The target is a DUF4911 domain-containing protein from Geobacteraceae.

Target sequence: MGQPASKYTETGSRYYKLANRDIVYLKSILEAYEGLNTMSAIDGKRGLIRVSFPLCFAGDVEALMQEIAKEIEIAEVTKEGEPCSKP

Starting nanobody, with both chains numbered sequentially: EVQLLESGGGEVQPGGSLRLSCAASGFTISTYLLSWYRQAPGKQREWVSTINSGGKTYYAESVKGRFTISRDNAKNTLYLQMSSLRAEDTAVYYCAARRRGSLRPEFPHYWGQGTLVTVKP

The predicted pose of the binder on its target:
């Protein structure tokens, strides 16, 4: 059993790259789910953004991002903006 | 039965204006994320504008300053006021609604049938 208080105080972050024209669209969707996530731009001109979330919502945030990826081209990257490599 | 029905499309000269409406039935729009999309012939559908349940508005850069999204919860209707229209605005315009879940995302949009806007060259 997870500890609810520690899960609610710990956060995770994932990083994405997308076209500049899609950033505002993504923001419009993610802001409708406030409480699950916070979106911030790392480098808006390069389309590099961060989505932060309480760890207890990590699965919900991942599912939401997967659904959005069906609508726009979006790639998960490192915080430096590099493609995520498989081991 | 959920339905979204767009209207107000038509032919217009460059620089002209049109107001699109999207009437919803089968649900109450007040708690929904409401959006306009458009699809020009031979192109992928593109997002145009969104209004959330709190009334905050968002616009694609290509329409910002020319289009205004609004809604009337009492009439259960979403609007798009388009002005300074250009040939590149020619497209079928669709409204869409996404249910905001308090504990989980809603995945399917509800979509309208579309209304054609033609801006003559």
């Amino acid at each position: 059993m997870g500890q609810p208080a520690s899960k609610y105080t710990e956060t995770g972050s994932r990083y994405y790259k997308l076209a500049n024209r899609d950033i505002v669209y993504l923001k419009s969707i993610l802001e409708a789910y406030e409480g699950l996530n916070t979106m911030s731009a790392i480098d808006g001109k390069r389309g590099l953004i961060r989505v932060s979330f309480p760890l207890c919502f990590a699965g919900d945030v991942e599912a939401l991002m997967q659904e959005i990826a069906k609508e726009i081209e979006i790639a998960e990257v490192t915080k430096e903006g590099e493609p995520c490599s498989k081991p | 039965e959920v339905q979204l029905l767009e209207s107000g499309g038509g032919e217009v000269q460059p620089g002209g204006s049109l107001r699109l409406s999207c009437a919803a039935s089968g649900f109450t729009i007040s708690t929904y994320l409401l959006s306009w999309y458009r699809q020009a012939p031979g192109k992928q559908r593109e997002w145009v504008s969104t209004i959330n349940s709190g009334g905050k508005t968002y616009y694609a850069e290509s329409v910002k300053g020319r289009f205004t999204i609004s809604r009337d919860n009492a009439k259960n209707t979403l609007y798009l006021q388009m002005s300074s229209l250009r040939a590149e605005d020619t497209a079928v315009y669709y409204c869409a609604a996404r249910r905001r879940g308090s504990l989980r995302p809603e995945f399917p949009h509800y979509w309208g049938q579309g209304t054609l806007v033609t801006v003559k060259p």

Every structure and effect here is a prediction, and nothing comes from a binding experiment.

The first mutant makes two substitutions in the binder, Tyr58→Asp in CDR2 and Arg98→Leu in CDR3. Tyr58 lies against target Val24, Lys27, Ser28 and Glu31, hydrogen-bonding to the last, while Arg98 forms a salt bridge with target Glu71. Predicted affinity falls sharply, so the starting design remains the template, the best design so far. No reliable binding mode emerges, perhaps because Asp58 puts an acid near Glu31 while Glu71 loses its partner.

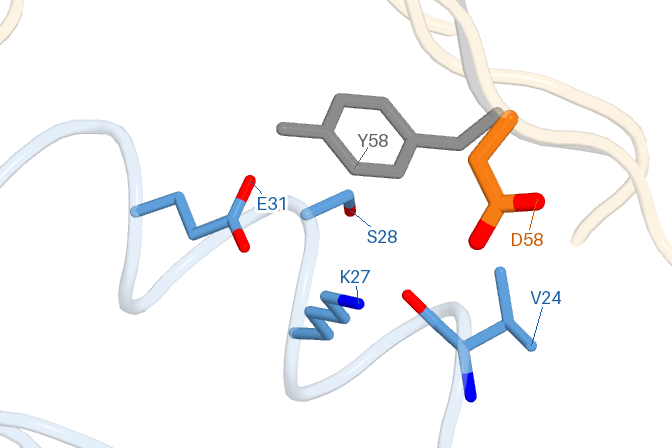
Tyr58→Asp beside target Val24, Lys27, Ser28 and Glu31, with the old side chain gray, the new one orange and target residues blue. Throughout, dashed lines are the polar contacts of just the one model drawn; the text follows the consensus of the predictions, so the two can differ.

Gly101→Ile and Leu103→Gly alter CDR3 residues that graze target Tyr33 and Asp60, respectively. The pair is predicted to be tolerated, without benefit, and is not kept. Ile101 finds no lasting contact and Gly103 still grazes Asp60, suggesting these side chains contribute little.

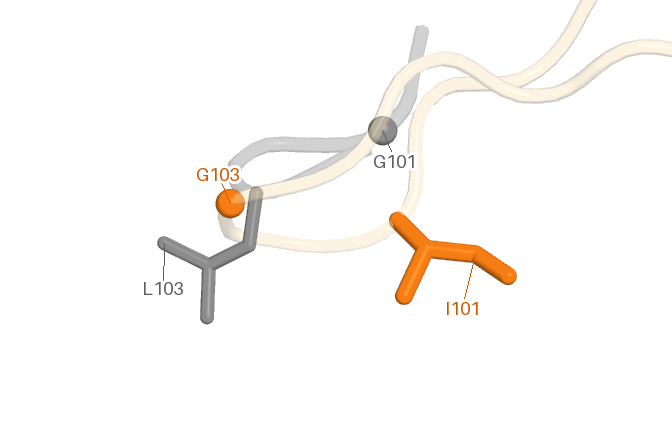
Leu103→Gly and Gly101→Ile in the binder.

Next, Arg98→Leu comes with Gly101→Leu, changing the partner of target Glu71 and the glycine near target Tyr33. This mutant is predicted to bind much more weakly and is discarded. It cannot be placed with confidence, possibly because Arg98 supplies this template's only salt bridge to Glu71.

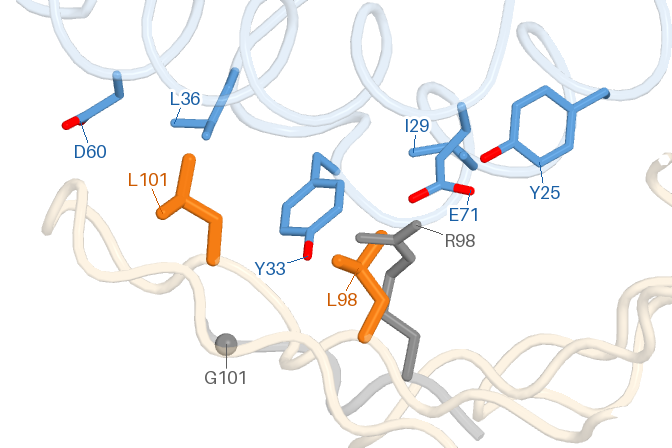
Arg98→Leu and Gly101→Leu with target Ile29, Tyr33, Asp60 and Glu71.

Glu106→Arg, Pro108→Ile and His109→Arg sit further along CDR3. Of the old residues, only His109 reaches the target, brushing Tyr25 and Glu71. Predicted affinity rises, and this mutant becomes the template. Arg106 forms a salt bridge with target Asp60 and a hydrogen bond to the Gly59 backbone, Arg109 pairs with target Glu71, and Ile108 makes no persistent contact. Binder Arg100 also trades its hydrogen bond to the target's Ala32 backbone for contacts with Leu36 and Asp60. The added positive charge probably suits this acidic surface.

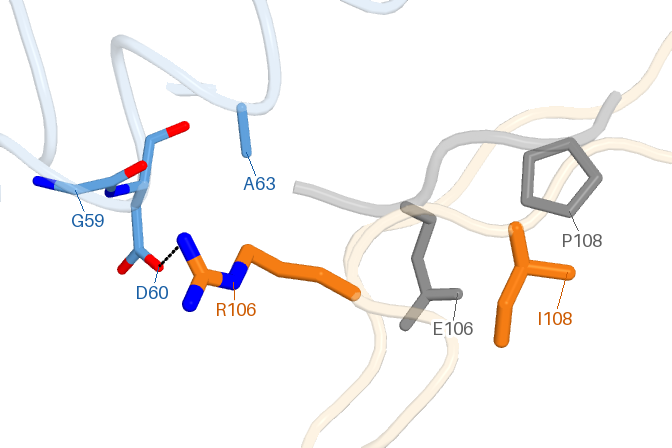
Glu106→Arg and Pro108→Ile with target Gly59, Asp60 and Ala63.

Ser53→Asp changes a CDR2 residue outside the interface, and Arg106→Glu reverts the new partner of target Asp60. Together they are predicted to destabilize the complex, and both are dropped. The binder shifts, Glu106 makes a backbone hydrogen bond to target Tyr33, and binder Arg104 picks up Asp60. Extra negative charge is a plausible cause.

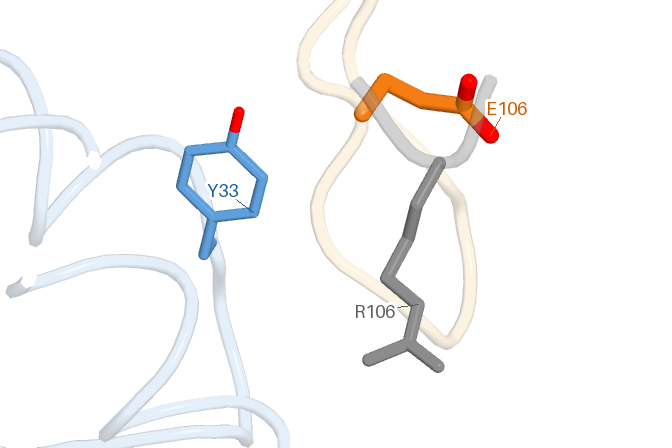
Arg106→Glu near target Tyr33.

Gly54→Ala, at a noncontacting CDR2 position, is combined with Arg98→Leu. In this template, Arg98 touches target Ile29 and pairs with Glu71. The mutant is predicted to bind more tightly, and both substitutions enter the template. Leu98 rests against target Tyr33, while the binder's framework residues Tyr37 and Arg45 take up Glu71, although Arg106 loses its bonds to target Gly59 and Asp60. With Arg109 already serving Glu71, position 98 may now be free to turn hydrophobic. A contribution from Ala54 cannot be excluded.

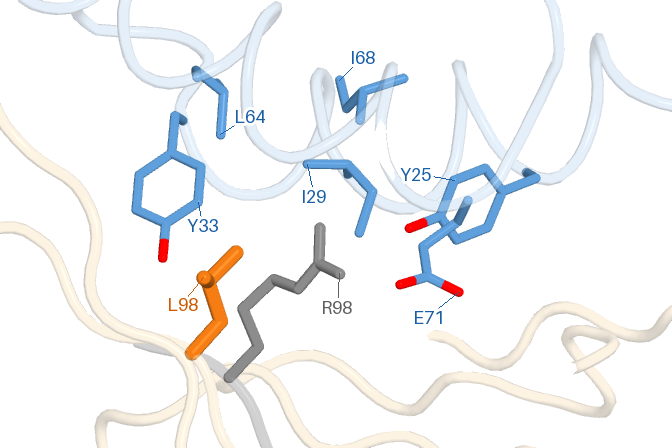
Arg98→Leu among target Ile29, Tyr33, Leu64, Ile68 and Glu71.

Arg100→Tyr, Pro105→Lys and Phe107→Trp come next. Arg100 contacts target Leu36 and Asp60, Pro105 covers Gly59 and Asp60, and Phe107 nestles against the target's Tyr33, Ala63 and Leu64. Predicted affinity decreases greatly, and the template stands. Both new aromatics retain their neighbors and hydrogen-bond to Asp60, but Lys105 hardly reaches it. Losing the Arg100 salt bridge and the proline's packing may outweigh those bonds.

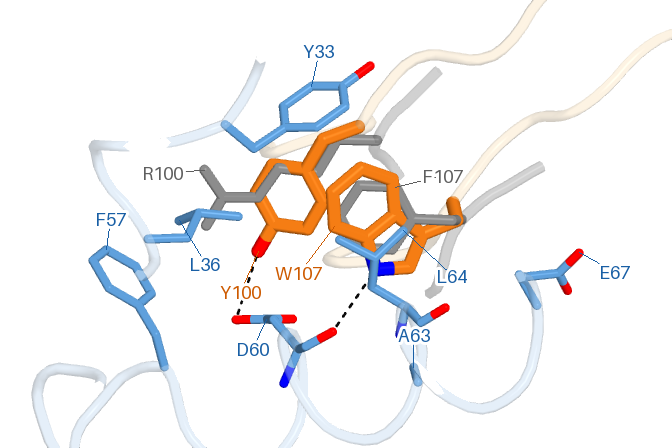
Phe107→Trp and Arg100→Tyr with target Tyr33, Leu36, Asp60, Ala63 and Leu64.

Tyr58→Gln, Leu98→Trp and Arg100→Asp replace the ring spanning target Val24 to Glu31, a contact with Tyr33, and the salt bridge to Asp60. The set is predicted to be severely damaging and is rejected. No dependable complex is modelled. Likely contributors are lost aromatic packing and repulsion between binder Asp100 and target Asp60.

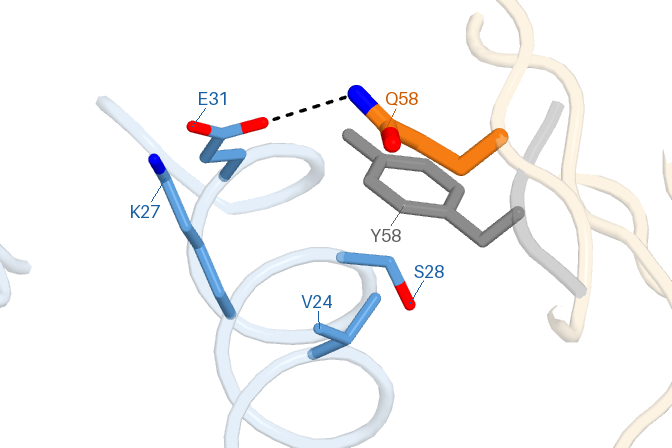
Tyr58→Gln beside target Val24, Lys27, Ser28 and Glu31.

Leu33→Trp in CDR1 accompanies Pro105→Ser and Arg106→Met. Binder Leu33 sits against target Ile29 and Ala32, Pro105 covers Gly59 and Asp60, and Arg106 now only skims Asp60 and Ala63. Predicted affinity falls steeply, leaving the template unchanged. The binder's placement becomes uncertain. Tryptophan may be too bulky against that helix, though its effect is not isolated.

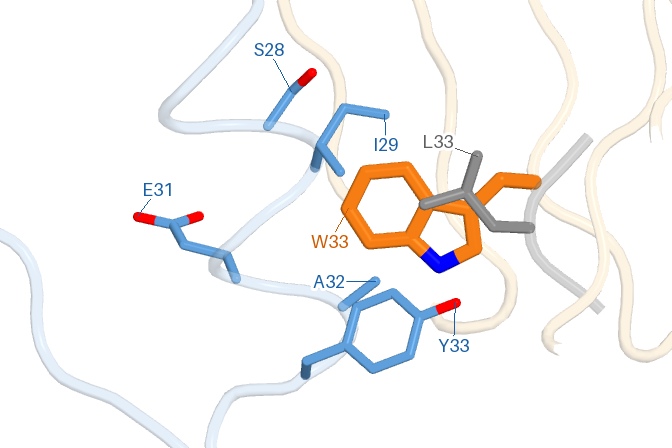
Leu33→Trp near target Ser28, Ile29, Ala32 and Tyr33.

Tyr59→Phe alters a CDR2 residue that brushes target Val24, and Arg100→Asn replaces the partner of Leu36 and Asp60. This mutant is predicted to bind far more weakly and is set aside. The binder shifts, losing its framework contacts with target Glu71. Phe59 still brushes Val24, whereas Asn100 only grazes target Ala32, so losing arginine's reach and charge seems the likelier cause.

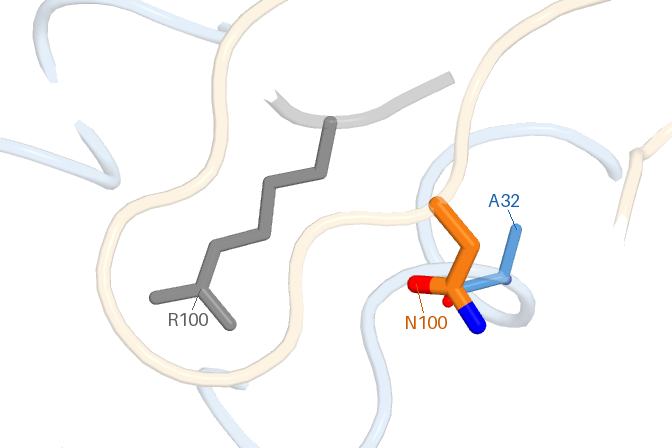
Arg100→Asn near target Ala32.

Leu98→Ile and Pro105→Asp change residues lying against target Tyr33 and against Gly59 and Asp60, respectively. They are predicted to destabilize the complex strongly, and neither is kept. Both new residues lack stable contacts, and the framework again lets go of target Glu71. Isoleucine's branching may fit poorly, and Asp105 may be repelled by Asp60.

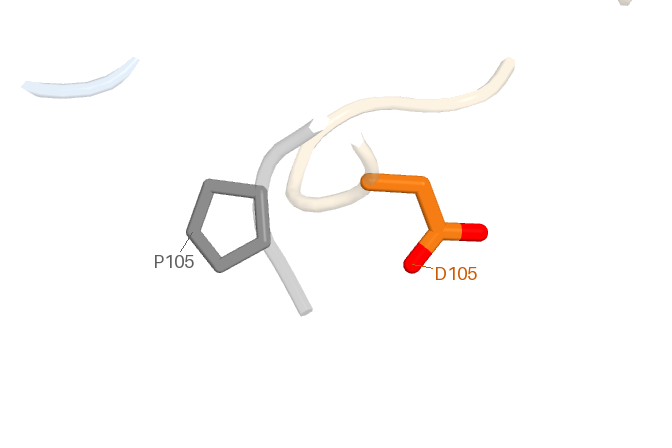
Pro105→Asp in the binder.

Leu33→Val, Tyr58→Gly and Phe107→Gly shrink two side chains on the target helix running from Val24 to Ala32 and one against Tyr33, Ala63 and Leu64. Predicted affinity decreases sharply, so the template holds. No convincing binding mode remains, presumably because so much hydrophobic surface disappears at once.

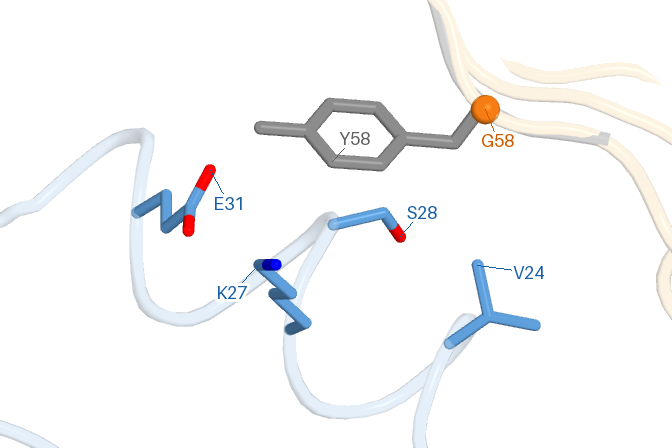
Tyr58→Gly beside target Val24, Lys27, Ser28 and Glu31.

Another mutant combines Leu98→Trp, Ser102→Pro and Arg109→His. Leu98 touches target Tyr33, Ser102 has no regular partner, and Arg109 bridges target Glu67 and Glu71. The combination is predicted to be very damaging and is dropped. Trp98 reaches target Ile29, Leu64, Glu67 and Ile68, but Pro102 contacts nothing and His109 merely skims Glu67. The added packing apparently cannot offset the lost salt bridges or a stiffer loop.

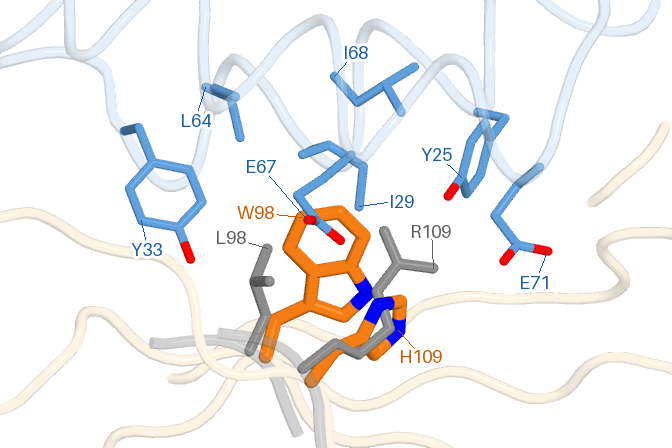
Leu98→Trp and Arg109→His with target Ile29, Leu64, Glu67, Ile68 and Glu71.

Lys56→Arg, Pro105→Leu and Arg109→His change the CDR2 partner of target Glu31, the proline over Gly59 and Asp60, and the bridge to Glu67 and Glu71. Predicted affinity falls, and the template stays. Arg56 keeps its salt bridge but approaches the target's positive Lys27, while Leu105 preserves the packing and adds a backbone hydrogen bond to Asp60. His109 only hydrogen-bonds to Glu67, so its missing charge probably contributes.

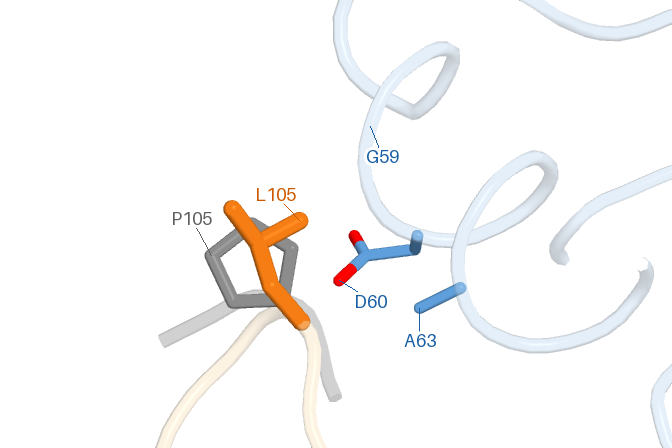
Pro105→Leu with target Gly59, Asp60 and Ala63.

Leu33→Thr, Tyr58→Glu and Tyr59→Leu all affect residues touching the target helix from Val24 to Ala32, Tyr59 only lightly. The mutant is predicted to bind much more weakly and is rejected. It finds no trustworthy placement, plausibly because polar groups replace hydrophobic packing and binder Glu58 would face target Glu31.

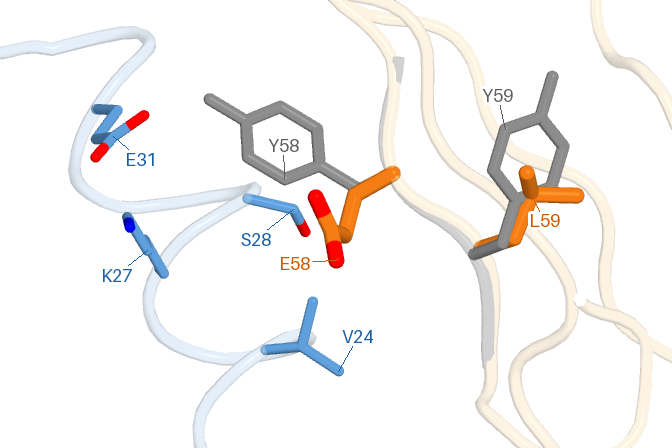
Tyr58→Glu and Tyr59→Leu with target Val24, Lys27, Ser28 and Glu31.

Arg106→Glu, Ile108→Pro and Arg109→His restore starting residues. Arg106 skims target Asp60 and Ala63, Ile108 has no partner, and Arg109 holds Glu67 and Glu71. The reversal is predicted to destabilize the complex greatly and is not adopted. None of the restored residues keeps a contact, the binder shifts, and Arg100 leaves target Leu36 and Asp60. With Arg98 already gone, the loop may be too short of positive charge.

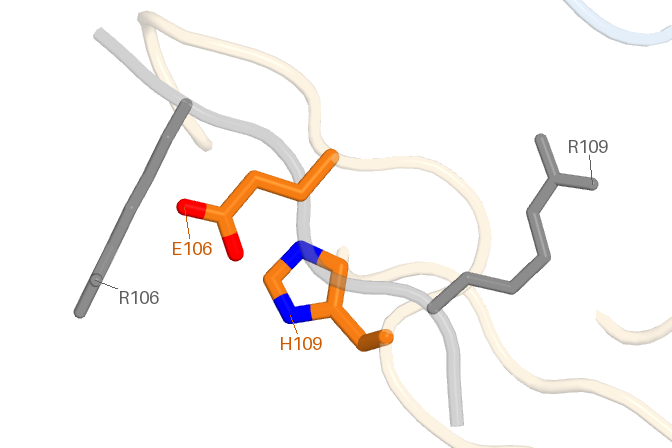
Arg109→His and Arg106→Glu in the binder.

Gly101→Pro, Ser102→Pro and Leu103→Asn alter a CDR3 stretch with no lasting target contacts. Predicted affinity falls a long way, and the substitutions are discarded. The new residues make no contacts either, so direct interactions do not explain the result. Adjacent prolines may distort the loop, consistent with binder Pro105 losing target Gly59.

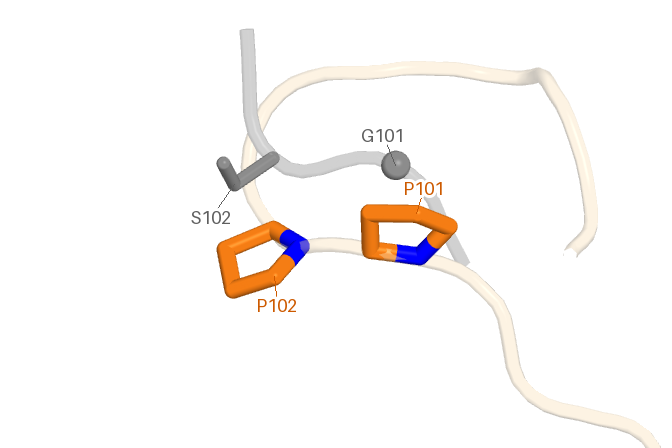
Gly101→Pro and Ser102→Pro in the binder.

The best design overall carries Gly54→Ala, Arg98→Leu, Glu106→Arg, Pro108→Ile and His109→Arg. It is predicted to bind far more tightly than the starting nanobody, with moderate confidence in the modelled interface.

Final sequence: EVQLLESGGGEVQPGGSLRLSCAASGFTISTYLLSWYRQAPGKQREWVSTINSAGKTYYAESVKGRFTISRDNAKNTLYLQMSSLRAEDTAVYYCAALRRGSLRPRFIRYWGQGTLVTVKP

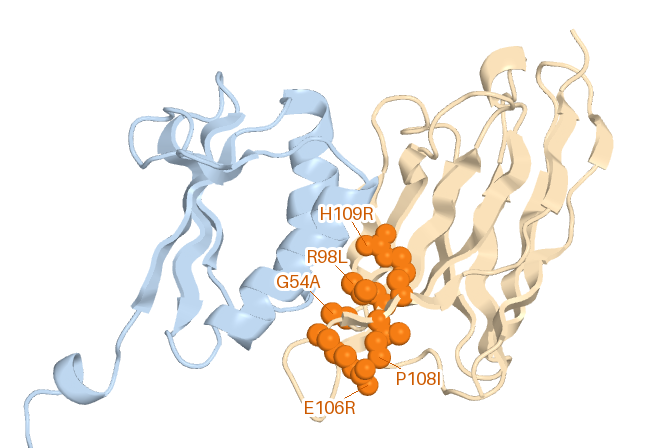
The final complex, with the target pale blue, the binder pale orange and side chains that differ from the start as orange spheres.

The predictions favor a binder that covers the target's Val24 to Ala32 helix with hydrophobic and aromatic side chains: Leu33 and Tyr58, alongside framework Tyr37 and Trp47, with Lys56 pairing with target Glu31. In CDR3, they favor Phe107 against target Tyr33, Ala63 and Leu64, and a nonpolar residue such as Pro105 over Gly59 and Asp60. The target's acidic Asp60, Glu67 and Glu71 appear to want long, positive side chains, chiefly Arg100 and Arg109, helped by framework Arg45. Leucine at 98 looks suitable once Glu71 has another partner.

Because substitutions always come in groups, these individual preferences remain inferences. The predictions argue against acids at binder positions 58, 100, 105 and 106, histidine at 109, resizing Leu33, stripping the rings from Tyr58 and Phe107, and consecutive prolines at 101 and 102.